The target is an M67 family metallopeptidase from Cyanobacteriota.

Target sequence: MNSRVLQLLAHHQEMICHHGESTYPEECCGLILGRLGREGKTVIEIIPTENAWNSQGHDLTGEQIVESTRRRYAIDPQVMLQAQKTARDRGLNIIGIYHSHPDHPAIPSECDRLYAWAEYSYIIVSVNNGKAGTVKSWSLDEHDQFQPESIKKII

Starting binder, a nanobody numbered sequentially along its chain: EVQLLESGGGEVQPGGSLRLSCAASGFSFRIAVLSWYRQAPGKQREWVSTIDFMDSTDYAESVKGRFTISRDNAKNTLYLQMSSLRAEDTAVYYCAAGKQPFLVTNPEDESSYDYWGQGTLVTVKP

Co-folded model of the target and the binder:
Amino acid sequence: MNSRVLQLLAHHQEMICHHGESTYPEECCGLILGRLGREGKTVIEIIPTENAWNSQGHDLTGEQIVESTRRRYAIDPQVMLQAQKTARDRGLNIIGIYHSHPDHPAIPSECDRLYAWAEYSYIIVSVNNGKAGTVKSWSLDEHDQFQPESIKKII
Amino acid sequence: EVQLLESGGGEVQPGGSLRLSCAASGFSFRIAVLSWYRQAPGKQREWVSTIDFMDSTDYAESVKGRFTISRDNAKNTLYLQMSSLRAEDTAVYYCAAGKQPFLVTNPEDESSYDYWGQGTLVTVKP
């Protein structure tokens, strides 16, 4: 039995799926605000964000984009700062990040793993030919390997 | 670098219709919270309508059933379809954008919006 649980509302999943469809064939991304509890994490709010990948005229590393080995999403550090401040003001935490995989499974890439934070949940939605499909959640174990999380939809 | 450019204003008879457009650039239109405001001569600017990134819409009581807000993400354009126009609808109409949806806690509050257009005049003849 997987002890990793992420609780969310159907509306939270609808927002993520809609965002992923609206940016297809590009990746979407956003933040997950919520609370940590004894039975796992609870999503309180989904925050769609601009994908800052290429919005600044070049990649975030200043190097040529190597499509096959790099993730295609980024969240602006200023947006992260504002989100952290908003979360504190509301008694919430940033508990994760979501992004879409256009025409690929909802499984983390090696790029996803390399840039992941151990404390965060990572929701991935596959978007196949413009239509959202599988939604999965993942978090790093103590060996920096992604393990699946159970998504428990609450009403 | 951010631009919001309204168009489609003009003179119209009572009971007539107009469609306003707001062409947007320089921010992520698809996730923004977008609103129309209006300012009648001698009055404070007032909220008219809002659309969020899920296409959920809301309207001021004075325009419900007569005005329809919509957006076209492919064209980065916000619309306001106005019908059954009345003399009290005479105003300069502004589009406004809150580029960070989580910061738009009250869509009717002007301080929620980062960017504003210059406005387009709608005149409904007496």
């Amino acid at each position: 039995m997987n002890s990793r649980v992420l609780q969310l509302l159907a509306h939270h999943q609808e927002m993520i799926c809609h965002h992923g469809e609206s940016t297809y064939p590009e990746e979407c991304c956003g933040l997950i605000l919520g609370r940590l509890g004894r039975e796992g994490k609870t999503v309180i709010e989904i925050i769609p964000t601009e994908n800052a990948w290429n919005s600044q005229g070049h990649d975030l590393t200043g190097e040529q984009i190597v499509e096959s080995t790099r993730r295609r999403y980024a969240i602006d550090p200023q947006v992260m700062l504002q989100a952290q401040k908003t979360a504190r003001d509301r008694g919430l935490n940033i508990i994760g990040i979501y992004h879409s995989h256009p025409d690929h499974p909802a499984i983390p890439s090696e790029c996803d793993r390399l840039y992941a934070w151990a404390e965060y949940s990572y929701i991935i939605v596959s978007v196949n030919n413009g239509k959202a499909g599988t939604v999965k959640s993942w978090s790093l174990d103590e060996h920096d390997q992604f393990q699946p999380e159970s998504i428990k939809k609450i009403i | 670098e951010v631009q919001l450019l309204e168009s489609g204003g003009g003179e119209v008879q009572p009971g007539g219709s107009l469609r306003l457009s707001c062409a947007a650039s320089g921010f992520s239109f698809r996730i923004a919270v977008l609103s129309w405001y209006r300012q009648a001569p001698g009055k404070q600017r007032e909220w008219v309508s809002t659309i969020d990134f899920m296409d959920s819409t809301d309207y001021a009581e004075s325009v419900k059933g007569r005005f329809t807000i919509s957006r076209d993400n492919a064209k980065n354009t916000l619309y306001l379809q106005m019908s059954s126009l009345r003399a009290e609808d005479t105003a300069v109409y502004y589009c406004a954008a809150g580029k960070q949806p989580f910061l738009v806690t009250n869509p009717e509050d002007e301080s929620s919006y980062d960017y504003w257009g210059q406005g387009t005049l709608v005149t409904v003849k007496p």

The structures and binding outcomes here are all computed predictions, with no experimental measurements behind them.

Q: Binder G98, in CDR3, makes no consistent contact with the target. Is G98->A predicted to favour or disfavour binding?

A: It does neither, and the starting design remains the running best. Alanine also makes no lasting contact, so its extra methyl group probably matters little.

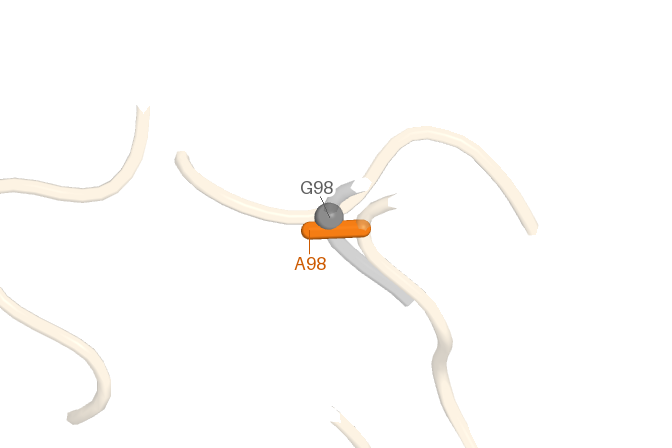
G98->A, with the old side chain gray and the new one orange; target residues, blue in other close-ups, are too distant to draw. Dashes in these pictures mark polar contacts in a single prediction; some don't hold up in repeat predictions, and the text doesn't count them.

Q: Binder R30, in CDR1, rests against target S22 and hydrogen-bonds to its backbone, while M54, in CDR2, contacts target M15 and H18. With R30->S + M54->L, would binding remain the same?

A: No, it is predicted to decrease. The mutant cannot be placed reliably on the target, and neither edit can be blamed individually.

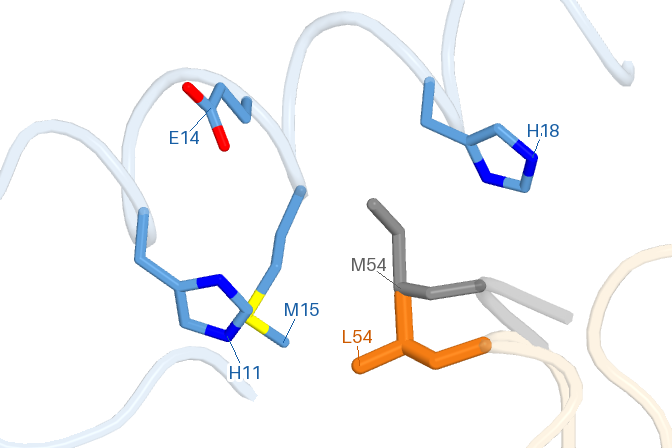
M54->L beside target H11, E14, M15 and H18.

Q: Tighter or looser binding after M54->W, which replaces only the methionine lying against target M15 and H18?

A: Looser, by prediction. No dependable bound arrangement emerges. A rigid, bulky indole may fit this helix surface less well than a flexible methionine.

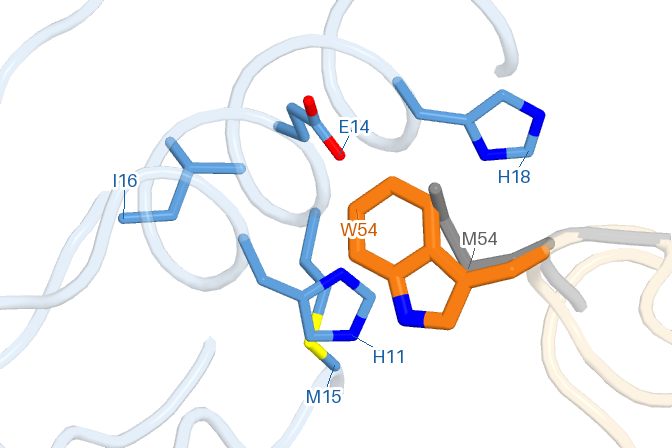
M54->W, overlaid on the earlier design's pose, with target H11, E14, M15, I16 and H18.

Q: Binder I31, in CDR1, contacts target H19, P48, T49 and E50. Binder F53, in CDR2, contacts target M15, H18 and P48, and its backbone hydrogen-bonds to H18. Is binding enhanced by I31->Y + F53->M?

A: No, predicted binding is diminished. The new contacts are uncertain. Crowding at position 31, loss of the ring at 53, or both could be responsible.

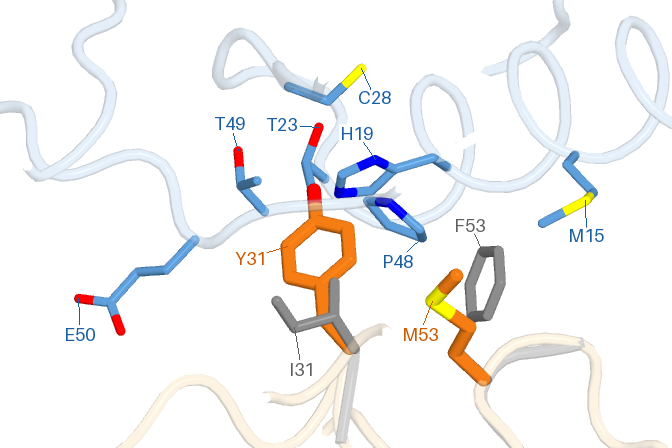
I31->Y + F53->M, overlaid on the earlier design's pose, near target M15, H19, P48, T49 and E50.

Q: Consider R30->T, at the arginine that touches target S22 and bonds to its backbone. Does it favour or disfavour binding?

A: It favours predicted binding, and this mutant becomes the running best. Threonine still touches S22, without the hydrogen bond. That bond appears dispensable, and a short side chain may cost less to hold in place.

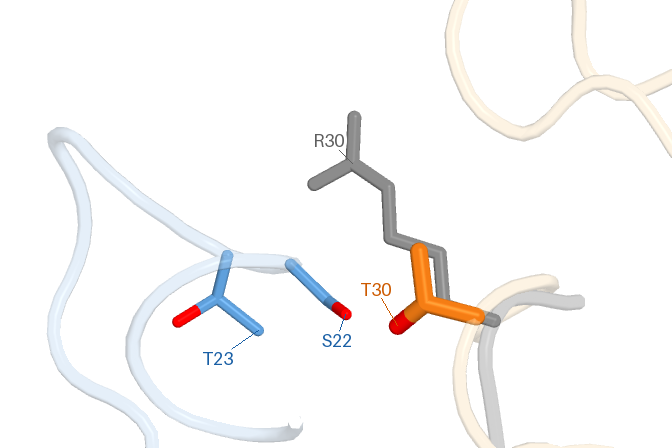
R30->T beside target S22 and T23.

Q: Binder M54 still lies against target M15 and H18. If M54->F were the only difference from the running best, would binding remain the same?

A: No, it is expected to decrease. The mutant has no trustworthy placement. As with tryptophan, a stiff ring may be unable to follow the surface as methionine does.

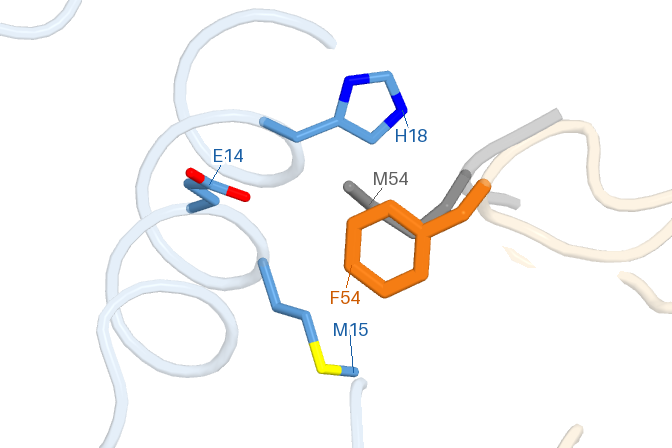
M54->F beside target E14, M15 and H18.

Q: Binder Q100, in CDR3, sits against target V79. Tighter or looser binding after Q100->L?

A: Tighter, as modelled, so L100 joins T30 in the running best. Leucine keeps the V79 contact, while binder S28 loses its contact with target E50. A nonpolar side chain probably suits valine better than glutamine's polar amide does.

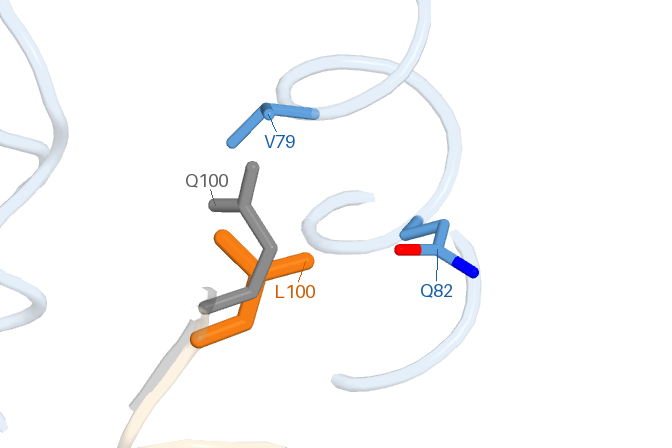
Q100->L beside target V79 and Q82.

Q: Binder F27, in CDR1, grazes target E50, and binder I31 contacts target H19, P48, T49 and E50. Is binding enhanced by F27->N + I31->T?

A: No, computed binding is greatly diminished. N27 makes no stable contact, whereas T31 retains all four neighbours and adds backbone and side-chain hydrogen bonds to E50. Extra hydrogen bonds evidently guarantee nothing. Lost nonpolar bulk at either position may outweigh them.

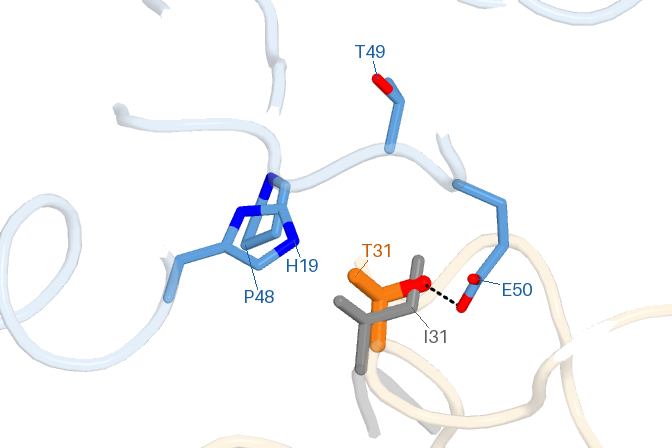
I31->T among target H19, P48, T49 and E50.

Q: Binder F102, in CDR3, lies across target I47, Q82, A83 and T86. Does F102->I favour or disfavour binding?

A: It disfavours predicted binding. Isoleucine keeps I47, A83 and T86 but loses Q82. The broader ring probably covers this patch between strand and helix more fully.

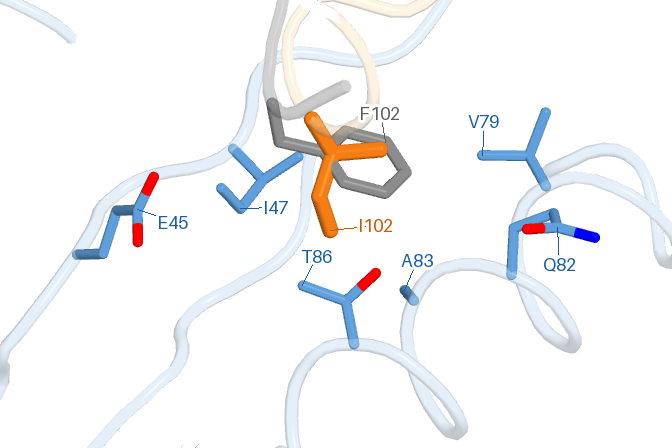
F102->I among target E45, I47, V79, Q82, A83 and T86.

Q: Neither G98 nor K99, in the binder's CDR3, holds a contact with the target. If G98->A + K99->R were the only difference from the running best, would binding remain the same?

A: No, it is predicted to increase, and both edits are carried forward. A98 still has no regular partner, but R99 lies against target E50 and forms a salt bridge with it. Since G98->A alone made little difference earlier, arginine is the likelier contributor, perhaps through its longer reach and broad charged tip.

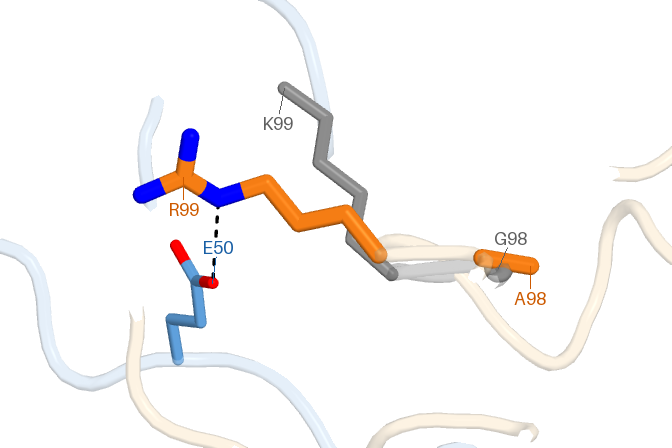
G98->A + K99->R with target E50.

Q: Binder T30 now only brushes target H19, S22 and T23, while binder M54 contacts target M15 and H18. Tighter or looser binding after T30->R + M54->D?

A: Much looser, by prediction, with no reliable bound structure. Undoing the helpful threonine edit and placing a charge against target M15 could both contribute.

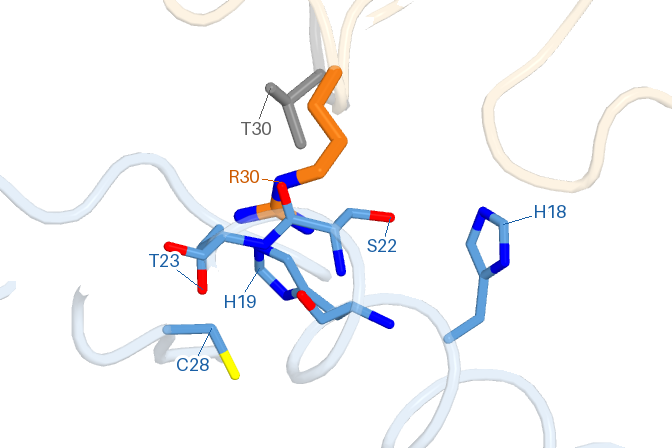
T30->R, overlaid on the earlier design's pose, with target H18, H19, S22, T23 and C28.

Q: Binder I31 nestles among target H19, P48, T49 and E50. Is binding enhanced by I31->Y alone?

A: No, modelled binding is sharply diminished. The mutant's position on the target is unresolved. Tyrosine may be too large for the space between the target's helix and strand.

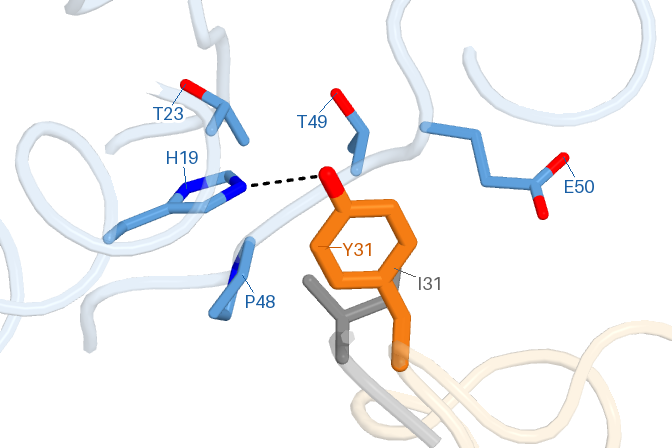
I31->Y among target H19, T23, P48, T49 and E50.

Q: Binder L103, in CDR3, lightly touches target Q82 and T86. Does L103->H favour or disfavour binding?

A: It strongly disfavours predicted binding. Histidine settles against Q82, but neighbouring binder F102 loses a contact with target V79 that it makes in the running best. Leucine may help position that ring, although the contacts only partly explain so large a drop.

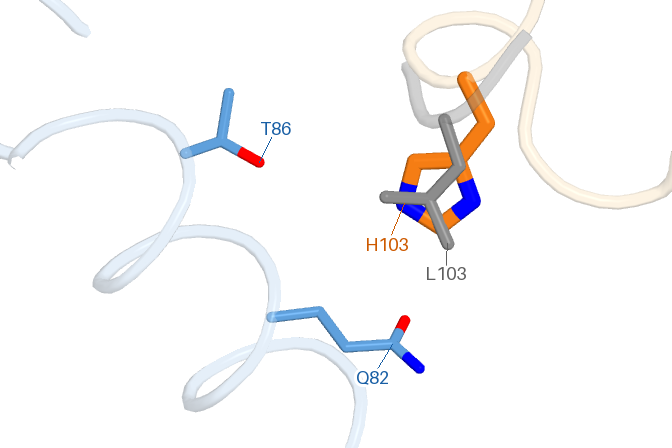
L103->H beside target Q82 and T86.

Q: Binder T105, in CDR3, has no persistent target contact. With T105->P as the only edit, would binding remain the same?

A: No, it is expected to decrease. Proline has no such contact either, so the contacts offer no explanation. Its restricted backbone might alter the loop's shape.

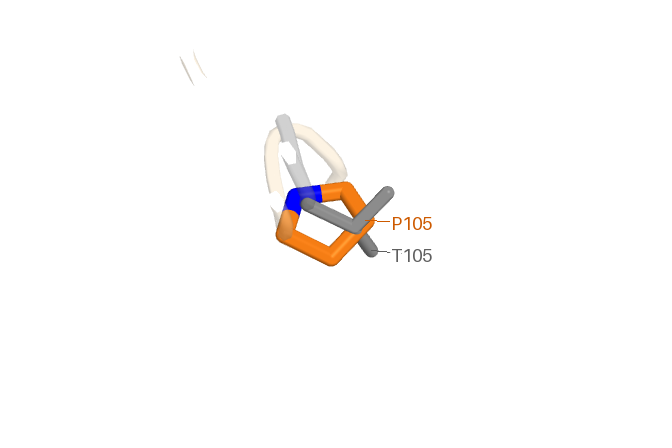
T105->P, with no target residue near enough to draw.

Q: Binder R99 forms a salt bridge with target E50. Tighter or looser binding after R99->N?

A: Looser, as computed. The short, neutral asparagine loses hold of E50, although binder S28 regains contact with it. Because A98 is still present, this supports crediting arginine for the earlier gain.

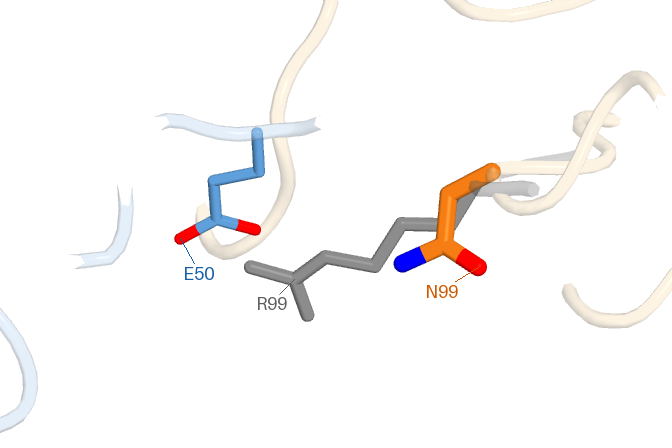
R99->N with target E50.

Q: Binder T30 skims target H19, S22 and T23, and binder R99 pairs with target E50. Is binding enhanced by T30->R + R99->K?

A: No, predicted binding is greatly diminished. R30 again rests on S22 and bonds to its backbone, and binder S28 touches E50, but K99 makes no salt bridge. Both reversals probably cost something, and positive charge alone seems insufficient at position 99.

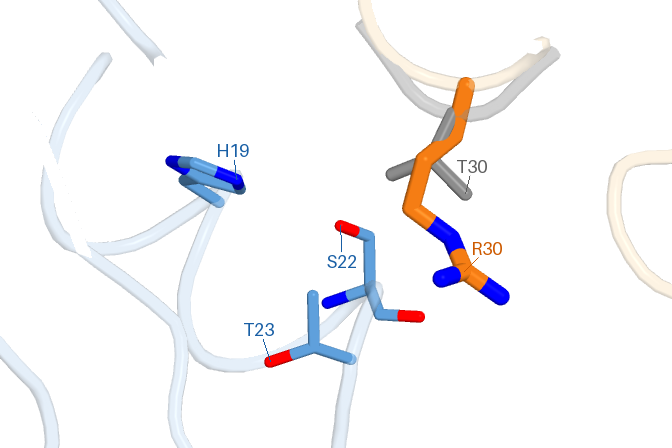
T30->R beside target H19, S22 and T23.

Q: Consider I31->N, at the isoleucine contacting target H19, P48, T49 and E50. Does it favour or disfavour binding?

A: It is predicted to disfavour binding heavily, and no convincing placement is found. Asparagine is close to isoleucine in size but polar, which suggests that this site needs nonpolar character as well as fit.

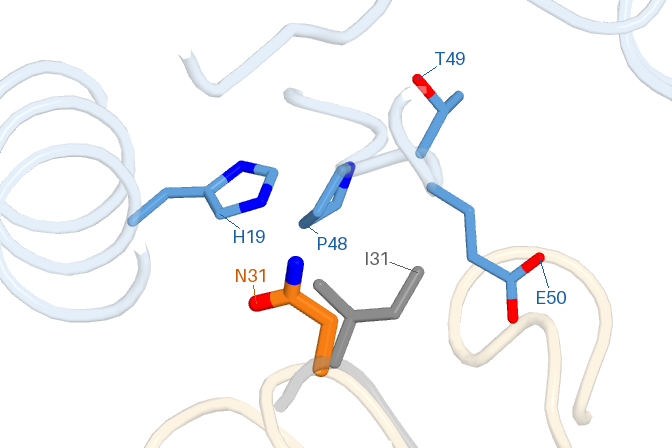
I31->N, overlaid on the earlier design's pose, with target H19, P48, T49 and E50.

Q: Binder F53 contacts target M15, H18, H19 and P48, with its backbone bonded to H18, and binder M54 shares M15 and H18. With F53->Q + M54->L, would binding remain the same?

A: No, it is predicted to fall steeply, and the new contacts cannot be assigned with confidence. Trading the ring for an amide may weaken packing, and branched leucine may fit poorly, but their effects cannot be separated.

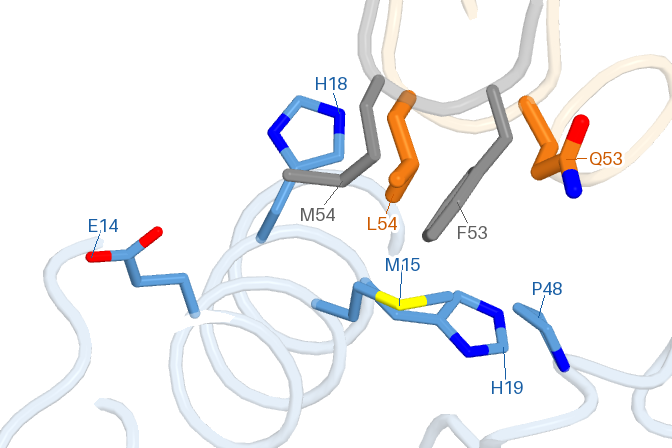
F53->Q + M54->L beside target E14, M15, H18, H19 and P48.

The best design overall carries R30->T + G98->A + K99->R + Q100->L. It is predicted to bind far better than the starting design, with moderate confidence in its modelled interface.

Final sequence: EVQLLESGGGEVQPGGSLRLSCAASGFSFTIAVLSWYRQAPGKQREWVSTIDFMDSTDYAESVKGRFTISRDNAKNTLYLQMSSLRAEDTAVYYCAAARLPFLVTNPEDESSYDYWGQGTLVTVKP

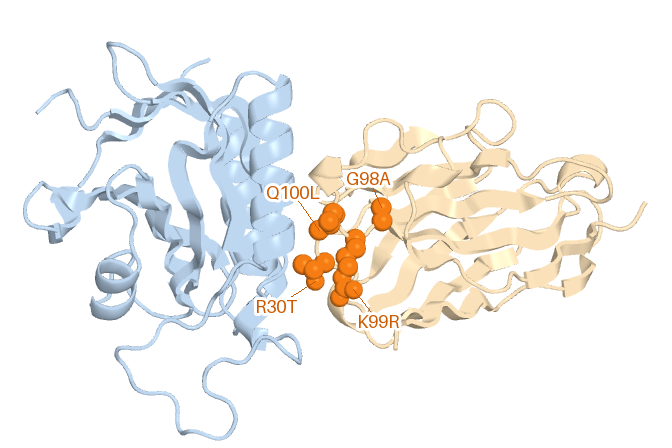
The whole final complex, with the target pale blue, the binder pale orange and side chains that differ from the start as orange spheres.

For this target, the predictions favour a largely nonpolar interface supported by a salt bridge. Binder I31 supplies a medium-sized hydrophobic side chain against target H19, P48, T49 and E50. An aromatic F53 and a flexible M54 on the binder cover target M15 and H18, although F53 is never edited alone. In CDR3, the preferred side chains are arginine at 99 to pair with target E50, leucine at 100 against target V79, and phenylalanine at 102 across target I47, V79, Q82, A83 and T86, with its backbone bonded to target R90. At the margin, threonine is preferred to arginine at binder position 30, and either glycine or alanine seems acceptable at 98.

The predictions argue against tyrosine or asparagine at binder position 31, aromatic rings at 54, giving up arginine at 99, and shrinking 102 to isoleucine. They also favour keeping L103 over histidine and T105 over proline, even though those binder residues make little or no direct contact.